Client: The target is a MORN repeat protein from Halteria grandinella.

Target sequence: MLDGKRDGYGIVYCTSTNNDAWLYECEWKQGSPINNGRFIWIYGVKKWNQWEGPLMSDYLLTGTGSWQDEDRYSYQGQFKQGRFHGQGKYIYPNGDFYQGEWMNNNRTGQGRFTNPNVTSYDGQQKEEKQVGVHKYYEKQGVLTKKQDHK

Starting minibinder: MKRYTLESTLEVEDDDFLIYSINKTSNEGDVKRLPDKVFRKVKDAALEAVAKGELKEFDFEIEDDDD

This is the structural model for those sequences.
């Protein structure tokens, strides 16, 4: 670990023997990230995840922020310890999105799935899809792996 | 015409990982959050280093013509 007690705004790049890498850009105090920042986890050739938002001393987001990956998935909303939590909008590569409640990267409670291309028909036809039973494509594995590294 | 100079310095070498600080300066004074274009170039360099399996020092200048 760096005992240099990073202080001020800076960028840290960390790489491991497993060829993973992390890149953090944020404010540092006493060696810990604080305030809003951004960071990237690189876990393979052109495989990455990027976060932006309020960083805590656990190197993870808690509060309102965003996430995106190399395949054009993205999330904008609340995080808790790096996981989608509370209210958030999850956008699929084709432009469909889910907006609603989250817990531990899982959709929960109430939410609305939208296909924006369908809502371009005349009238107010089905801006909202039926919700609560849609299959959820899992991205939690990526966030869990991030918790294993700094 | 802002120019950013970014240079990595190895801070920690461990059996399991390496940690670099990336030092940044600009020709216009103190540097805080990098412009997105500049940050994207740092990200691209990191992606290339991982793809090549290289432990990479970062040493480049980037011009940002937004200002």
């Amino acid at each position: 670990m760096l005992d240099g007690k990073r202080d001020g705004y800076g960028i840290v790049y960390c790489t491991s023997t497993n060829n993973d890498a992390w890149l953090y850009e944020c404010e540092w105090k006493q060696g810990s990230p604080i305030n809003n920042g951004r960071f990237i986890w690189i876990y393979g050739v052109k495989k990455w995840n990027q976060w932006e938002g309020p960083l805590m001393s656990d190197y993870l987001l808690t509060g309102t922020g965003s996430w995106q990956d190399e395949d054009r998935y993205s999330y904008q909303g609340q995080f808790k310890q790096g996981r989608f939590h509370g209210q958030g909008k999850y956008i699929y590569p084709n432009g469909d999105f889910y907006q609603g409640e989250w817990m531990n990267n899982n959709r929960t409670g109430q939410g609305r799935f939208t296909n924006p291309n369908v809502t371009s028909y005349d009238g107010q036809q089905k801006e909202e899809k039926q919700v609560g039973v849609h299959k959820y494509y899992e991205k939690q594995g990526v966030l869990t792996k991030k918790q294993d590294h700094k | 015409m802002k120019r950013y100079t970014l240079e990595s310095t190895l801070e920690v070498e461990d059996d399991d990982f390496l940690i670099y600080s990336i030092n940044k300066t600009s020709n216009e004074g103190d540097v805080k959050r990098l412009p997105d274009k500049v940050f994207r170039k740092v990200k691209d360099a990191a992606l290339e280093a991982v793809a090549k399996g290289e432990l990479k020092e970062f040493d480049f200048e980037i011009e940002d013509d937004d200002d």

Consultant: Every structure and binding outcome here comes from computation, not measurement.

Client: Does the binder's R33K/F39H variant bind more tightly than the starting design?

Consultant: No, less tightly, by prediction. Loop residue K33 keeps arginine's salt bridge to target E52. In the helix, F39 lies against target L23, E25, R38 and I40, while histidine reaches only R38 and I40. Binder K32 gains a backbone hydrogen bond to target Y9, but the smaller, more polar ring at 39 is a plausible liability.

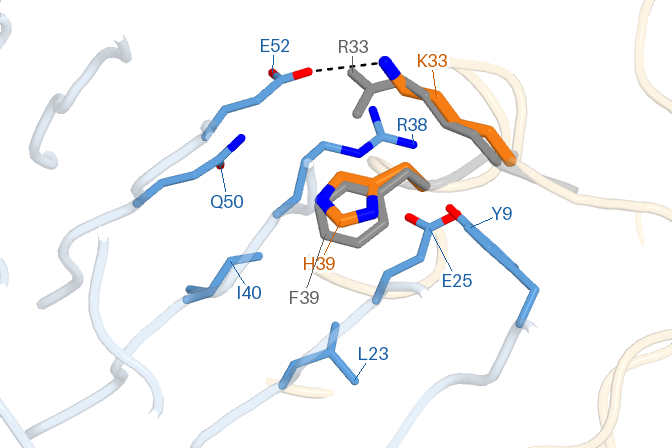
R33K/F39H near target L23, R38, I40 and E52, with old side chains gray, new ones orange and target residues blue. Here and below, any dashes link polar atoms that lie close in one sampled model; the text follows the consensus of the predictions, so the two can differ.

Client: Does V12E/F17G bind less well than the running best?

Consultant: No, about as well in the model. V12, in the first strand, only grazes target M1, and glutamate finds no lasting partner. In the second strand, glycine gives up F17's packing against target C14 and S16, suggesting that ring is dispensable. The starting design stays.

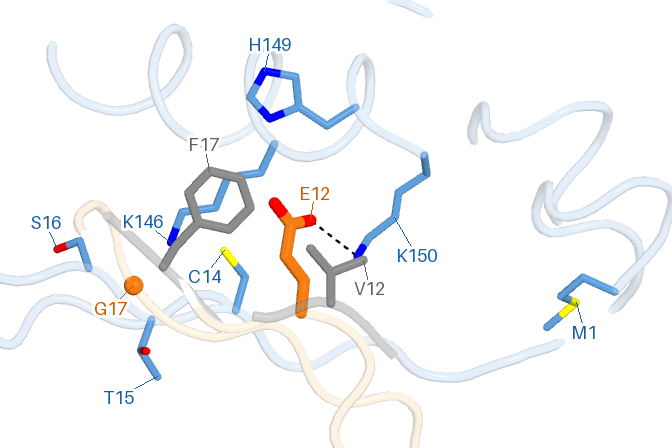
V12E/F17G with target M1, C14, T15 and S16.

Client: Pick the word for F17L/D36W: stronger or weaker?

Consultant: Much weaker, as predicted, with no reliable docked arrangement. Tryptophan cannot make the salt bridge from helix residue D36 to target R38. Since position 17 tolerated glycine, I suspect D36W, though neither mutation is tested alone.

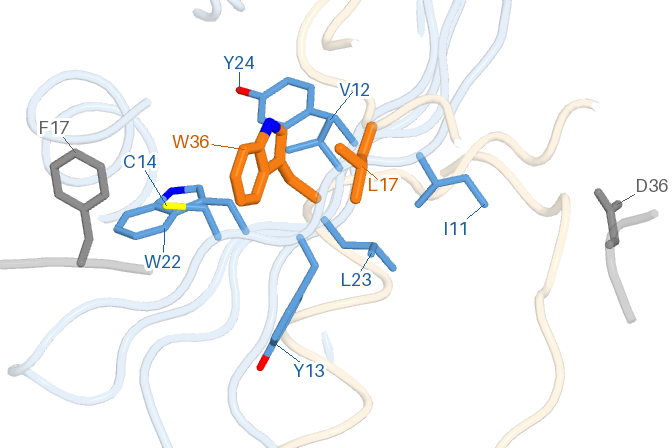
F17L/D36W laid onto the earlier pose, with target I11, Y13, C14 and L23.

Client: What happens to affinity with F17N/F39V?

Consultant: Predicted affinity falls sharply, and the binder's placement becomes uncertain. Valine is hydrophobic but probably too short to cover target L23 and I40 as F39 does. That fits the histidine result, although asparagine at 17 may contribute.

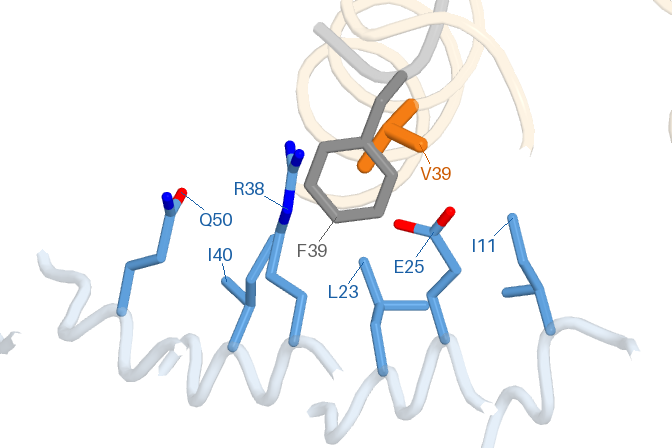
F39V with target L23, E25, R38 and I40.

Client: Would you call D16E/S21P a stronger or weaker binder?

Consultant: Weaker, in the model. Loop residue D16's backbone hydrogen bond to target T17 disappears, as does S21's hydrogen bond to target R6. The binder shifts, and its L18 and I22 lose backbone pairing with target T15 and I11. Proline lacks an amide hydrogen and suits strands poorly, so it may disrupt this pairing.

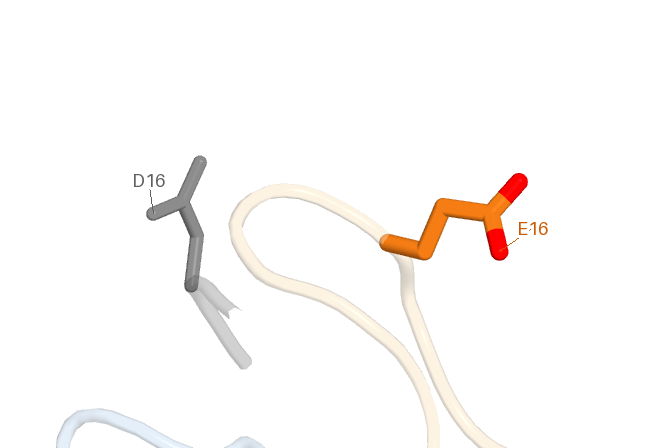
D16E with the old binder laid onto the new pose and no target residue near enough to draw.

Client: Before I order L34K/A51L, does it hurt binding?

Consultant: Yes, predicted binding suffers badly, and no dependable pose emerges. Loop residue L34 rests on target I11 and E25, with backbone hydrogen bonds to E25 and R38. Helix residue A51 touches target V45. Lysine could put charge against I11, or leucine could crowd V45.

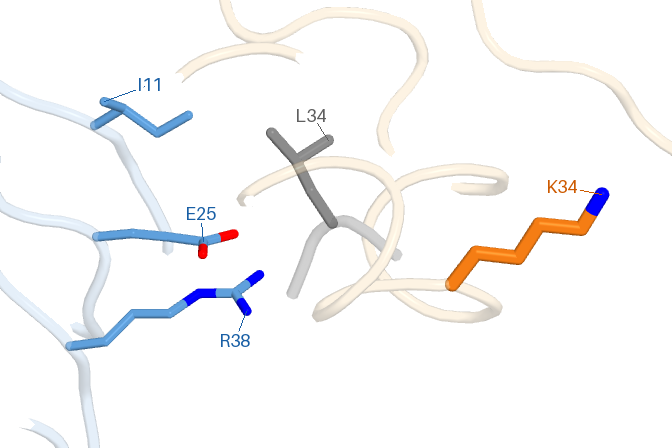
L34K laid onto the earlier pose, with target I11, E25 and R38.

Client: Does R33N/P35Q bind more tightly than the running best?

Consultant: No, far less tightly by prediction, without a trustworthy pose. R33 lies against target R38, despite their like charges, and forms a salt bridge with E52 that neutral asparagine cannot. P35 only brushes target R38, but its rigidity may shape the loop.

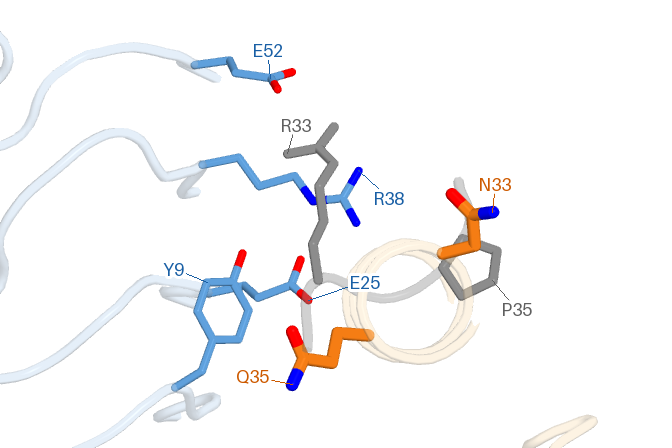
R33N/P35Q laid onto the earlier pose, with target Y9, E25, R38 and E52.

Client: Does I19R/Y20H bind less well?

Consultant: Yes, much less well in the prediction. Both sit in the second strand, where I19 packs against target C14, and Y20 meets target Y13 through side chain and backbone. Arginine only skims V12 and C14, and histidine holds no steady contact. This stretch seems to prefer hydrophobic, strand-forming residues.

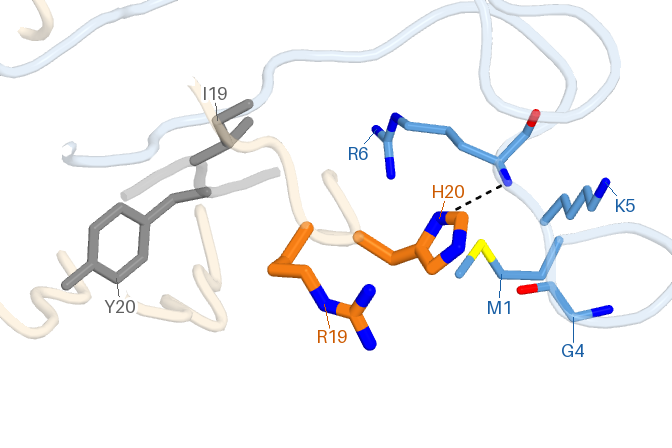
I19R/Y20H with the old binder laid onto the new pose, near target M1, G4, K5 and R6.

Client: Stronger or weaker for K43L/L55F?

Consultant: Neither; the predictions are about equal. Helix residue K43 lies along target I40 and W48 and hydrogen-bonds to Q50, whereas leucine touches I40 and I42. Phenylalanine at loop position 55 turns a glancing contact with target T15 into packing across T15, S16 and T17. Gains and losses may cancel, and neither mutation is kept.

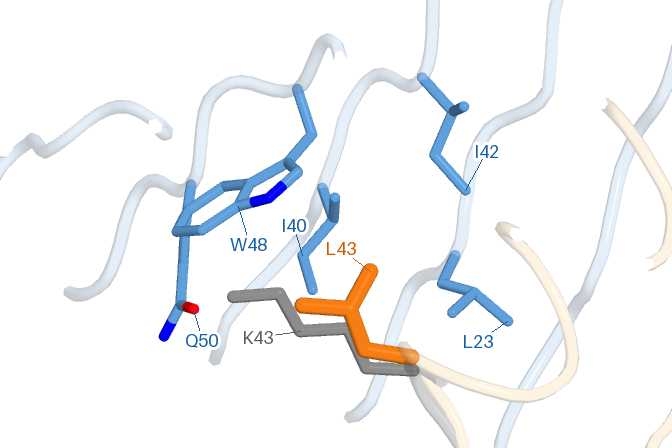
K43L with target I40, I42, W48 and Q50.

Client: What happens to affinity with E11A/L47S?

Consultant: Computed affinity falls. Position 11, in the first strand, hardly meets the target either way. Helix residue L47 sits against target I42 and W48, and small, polar serine leaves that hydrophobic patch largely uncovered, the likelier cause.

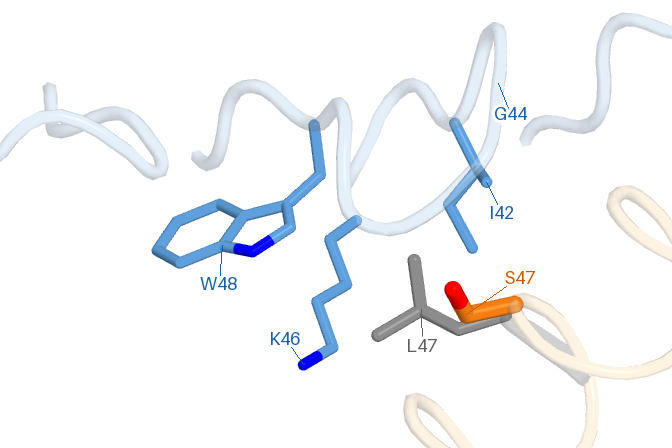
L47S with target I42, G44, K46 and W48.

Client: Would I19A/V50L make a stronger or weaker binder?

Consultant: A weaker one is predicted. Alanine loses most of I19's contact with target C14. In the helix, leucine at 50 adds target D20 and A21 to valine's N19 and I42, but binder K43 leaves target W48, and binder A46 leaves target Y13. The extra bulk may displace the helix, or the trimmed strand may be responsible.

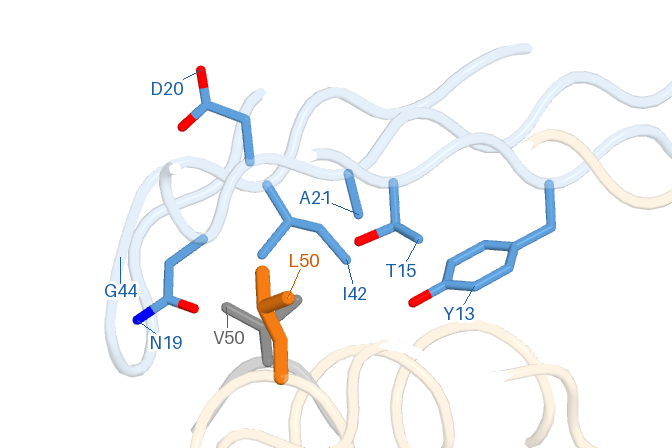
V50L with target N19, D20, A21 and I42.

Client: Before L18R/K24A goes on the order sheet, does it hurt binding?

Consultant: No, it is predicted to help. Both are in the second strand. R18 drops leucine's packing on target T15 but preserves the backbone hydrogen bond, and A24 largely lets go of target I11. Meanwhile, binder I22, V31 and V50 gain contacts with target Y13, Y9 and G44, respectively. The binder may settle better overall, though neither mutation can take sole credit. This becomes the running best.

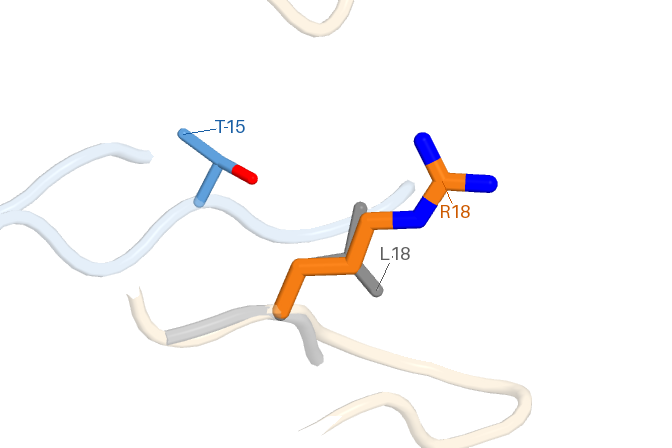
L18R beside target T15.

Client: Does adding L34F/A49V make it bind more tightly?

Consultant: No, far less tightly in the model. F34 keeps leucine's contacts with target I11, E25 and R38, and helix position 49 still only grazes target Y13, now T15 too. Binder V31 and R33 lose packing against target Y9 and R38, so the ring may disturb the loop. The contacts don't fully explain so large a drop.

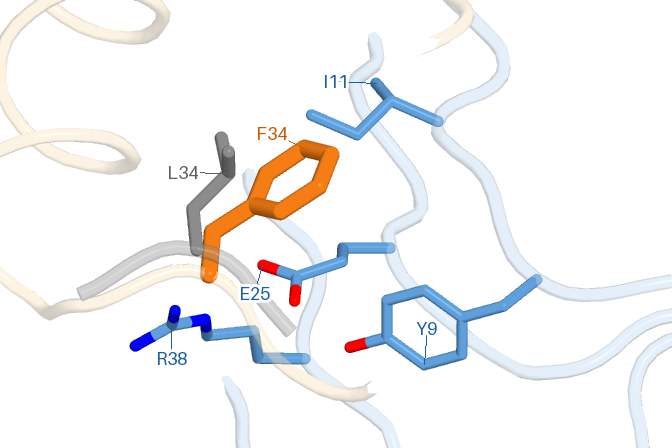
L34F with target Y9, I11, E25 and R38.

Client: Does K37S/F58L bind less well than the running best?

Consultant: No, it is predicted to bind better. Helix position 37 has no lasting target contact before or after, and leucine at loop position 58 rests on target Y13 as phenylalanine did. Binder D16 adds a hydrogen bond to target T17, but the reason for the gain is unclear. Both mutations join the running best.

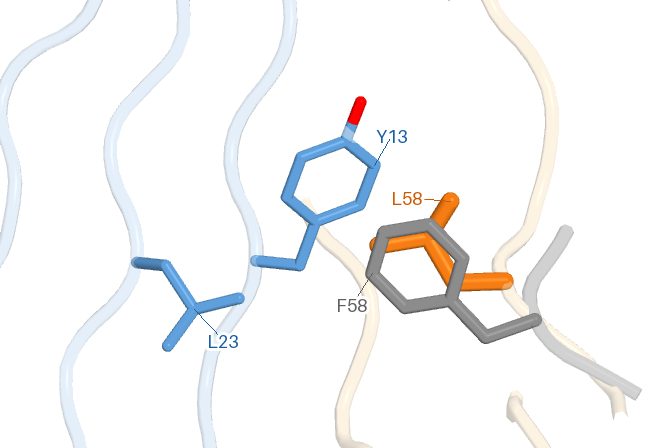
F58L with target Y13 and L23.

Client: Stronger or weaker for K43F/L55P?

Consultant: Weaker, as modelled. F43 covers target I40, I42 and W48 but cannot hydrogen-bond to Q50. L55 by now spans target T15, S16 and T17; proline retains only T15, and binder D16's added bond goes. The earlier K43L candidate also lost the Q50 bond yet held level, so proline may be the costlier mutation.

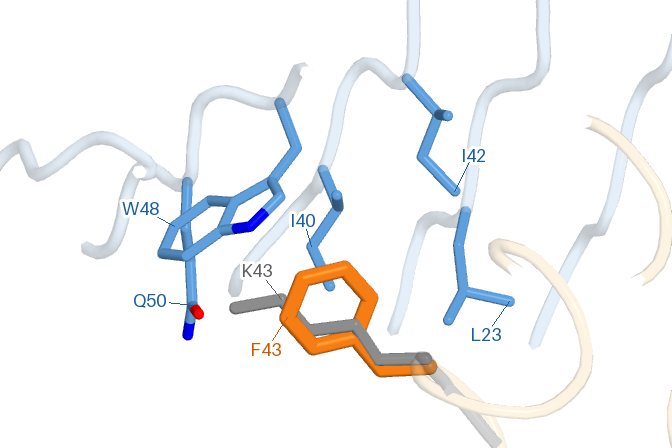
K43F with target I40, I42, W48 and Q50.

Client: What happens to affinity with T9V/D14T?

Consultant: Predicted affinity holds about steady. Both lie in the first strand, where position 9 makes no stable target contact and threonine removes only D14's faint touch on target K146. Neither is carried forward.

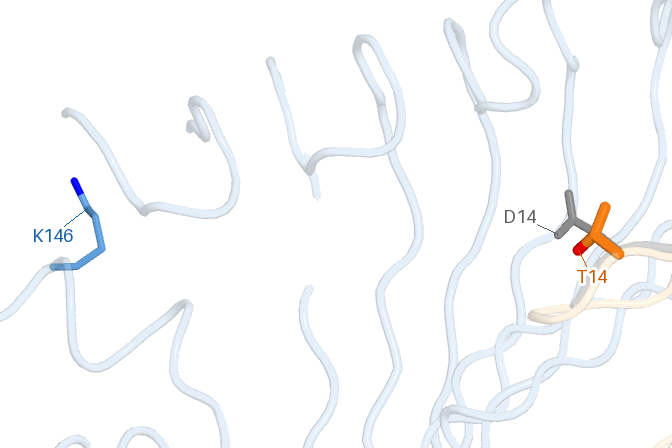
D14T near target K146.

Client: Which design comes out best, and what does this target want?

Consultant: The starting design plus L18R/K24A/K37S/F58L, with a confidently modelled interface and much better predicted binding than the start.

Final sequence: MKRYTLESTLEVEDDDFRIYSINATSNEGDVKRLPDSVFRKVKDAALEAVAKGELKELDFEIEDDDD

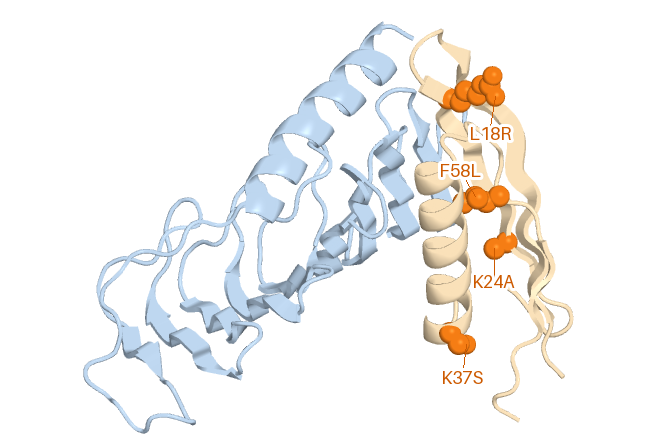
The final complex, target pale blue and binder pale orange, with mutated side chains as orange spheres.

Consultant: The predictions favor a binder strand whose residues 16, 18, 20 and 22 pair through their backbones with target T17, T15, Y13 and I11, with hydrophobic I19 and aromatic Y20 alongside. On the helix, they favor a large hydrophobic ring at 39 over target L23 and I40, leucine at 47 against I42 and W48, and modest side chains at 49 to 51. Around target R38, they favor keeping the binder's L34, a positive residue at 33 for target E52, and acidic D36. Leucines at binder 55 and 58 cover target T15 to T17 and Y13.

Binder positions 9, 12 and 14 appear forgiving. Because the mutations come in pairs, individual preferences remain inferences, but the predictions argue against proline at 21 or 55, small or polar replacements at 19, 20, 39 and 47, charge or extra bulk at 34, and giving up either salt bridge.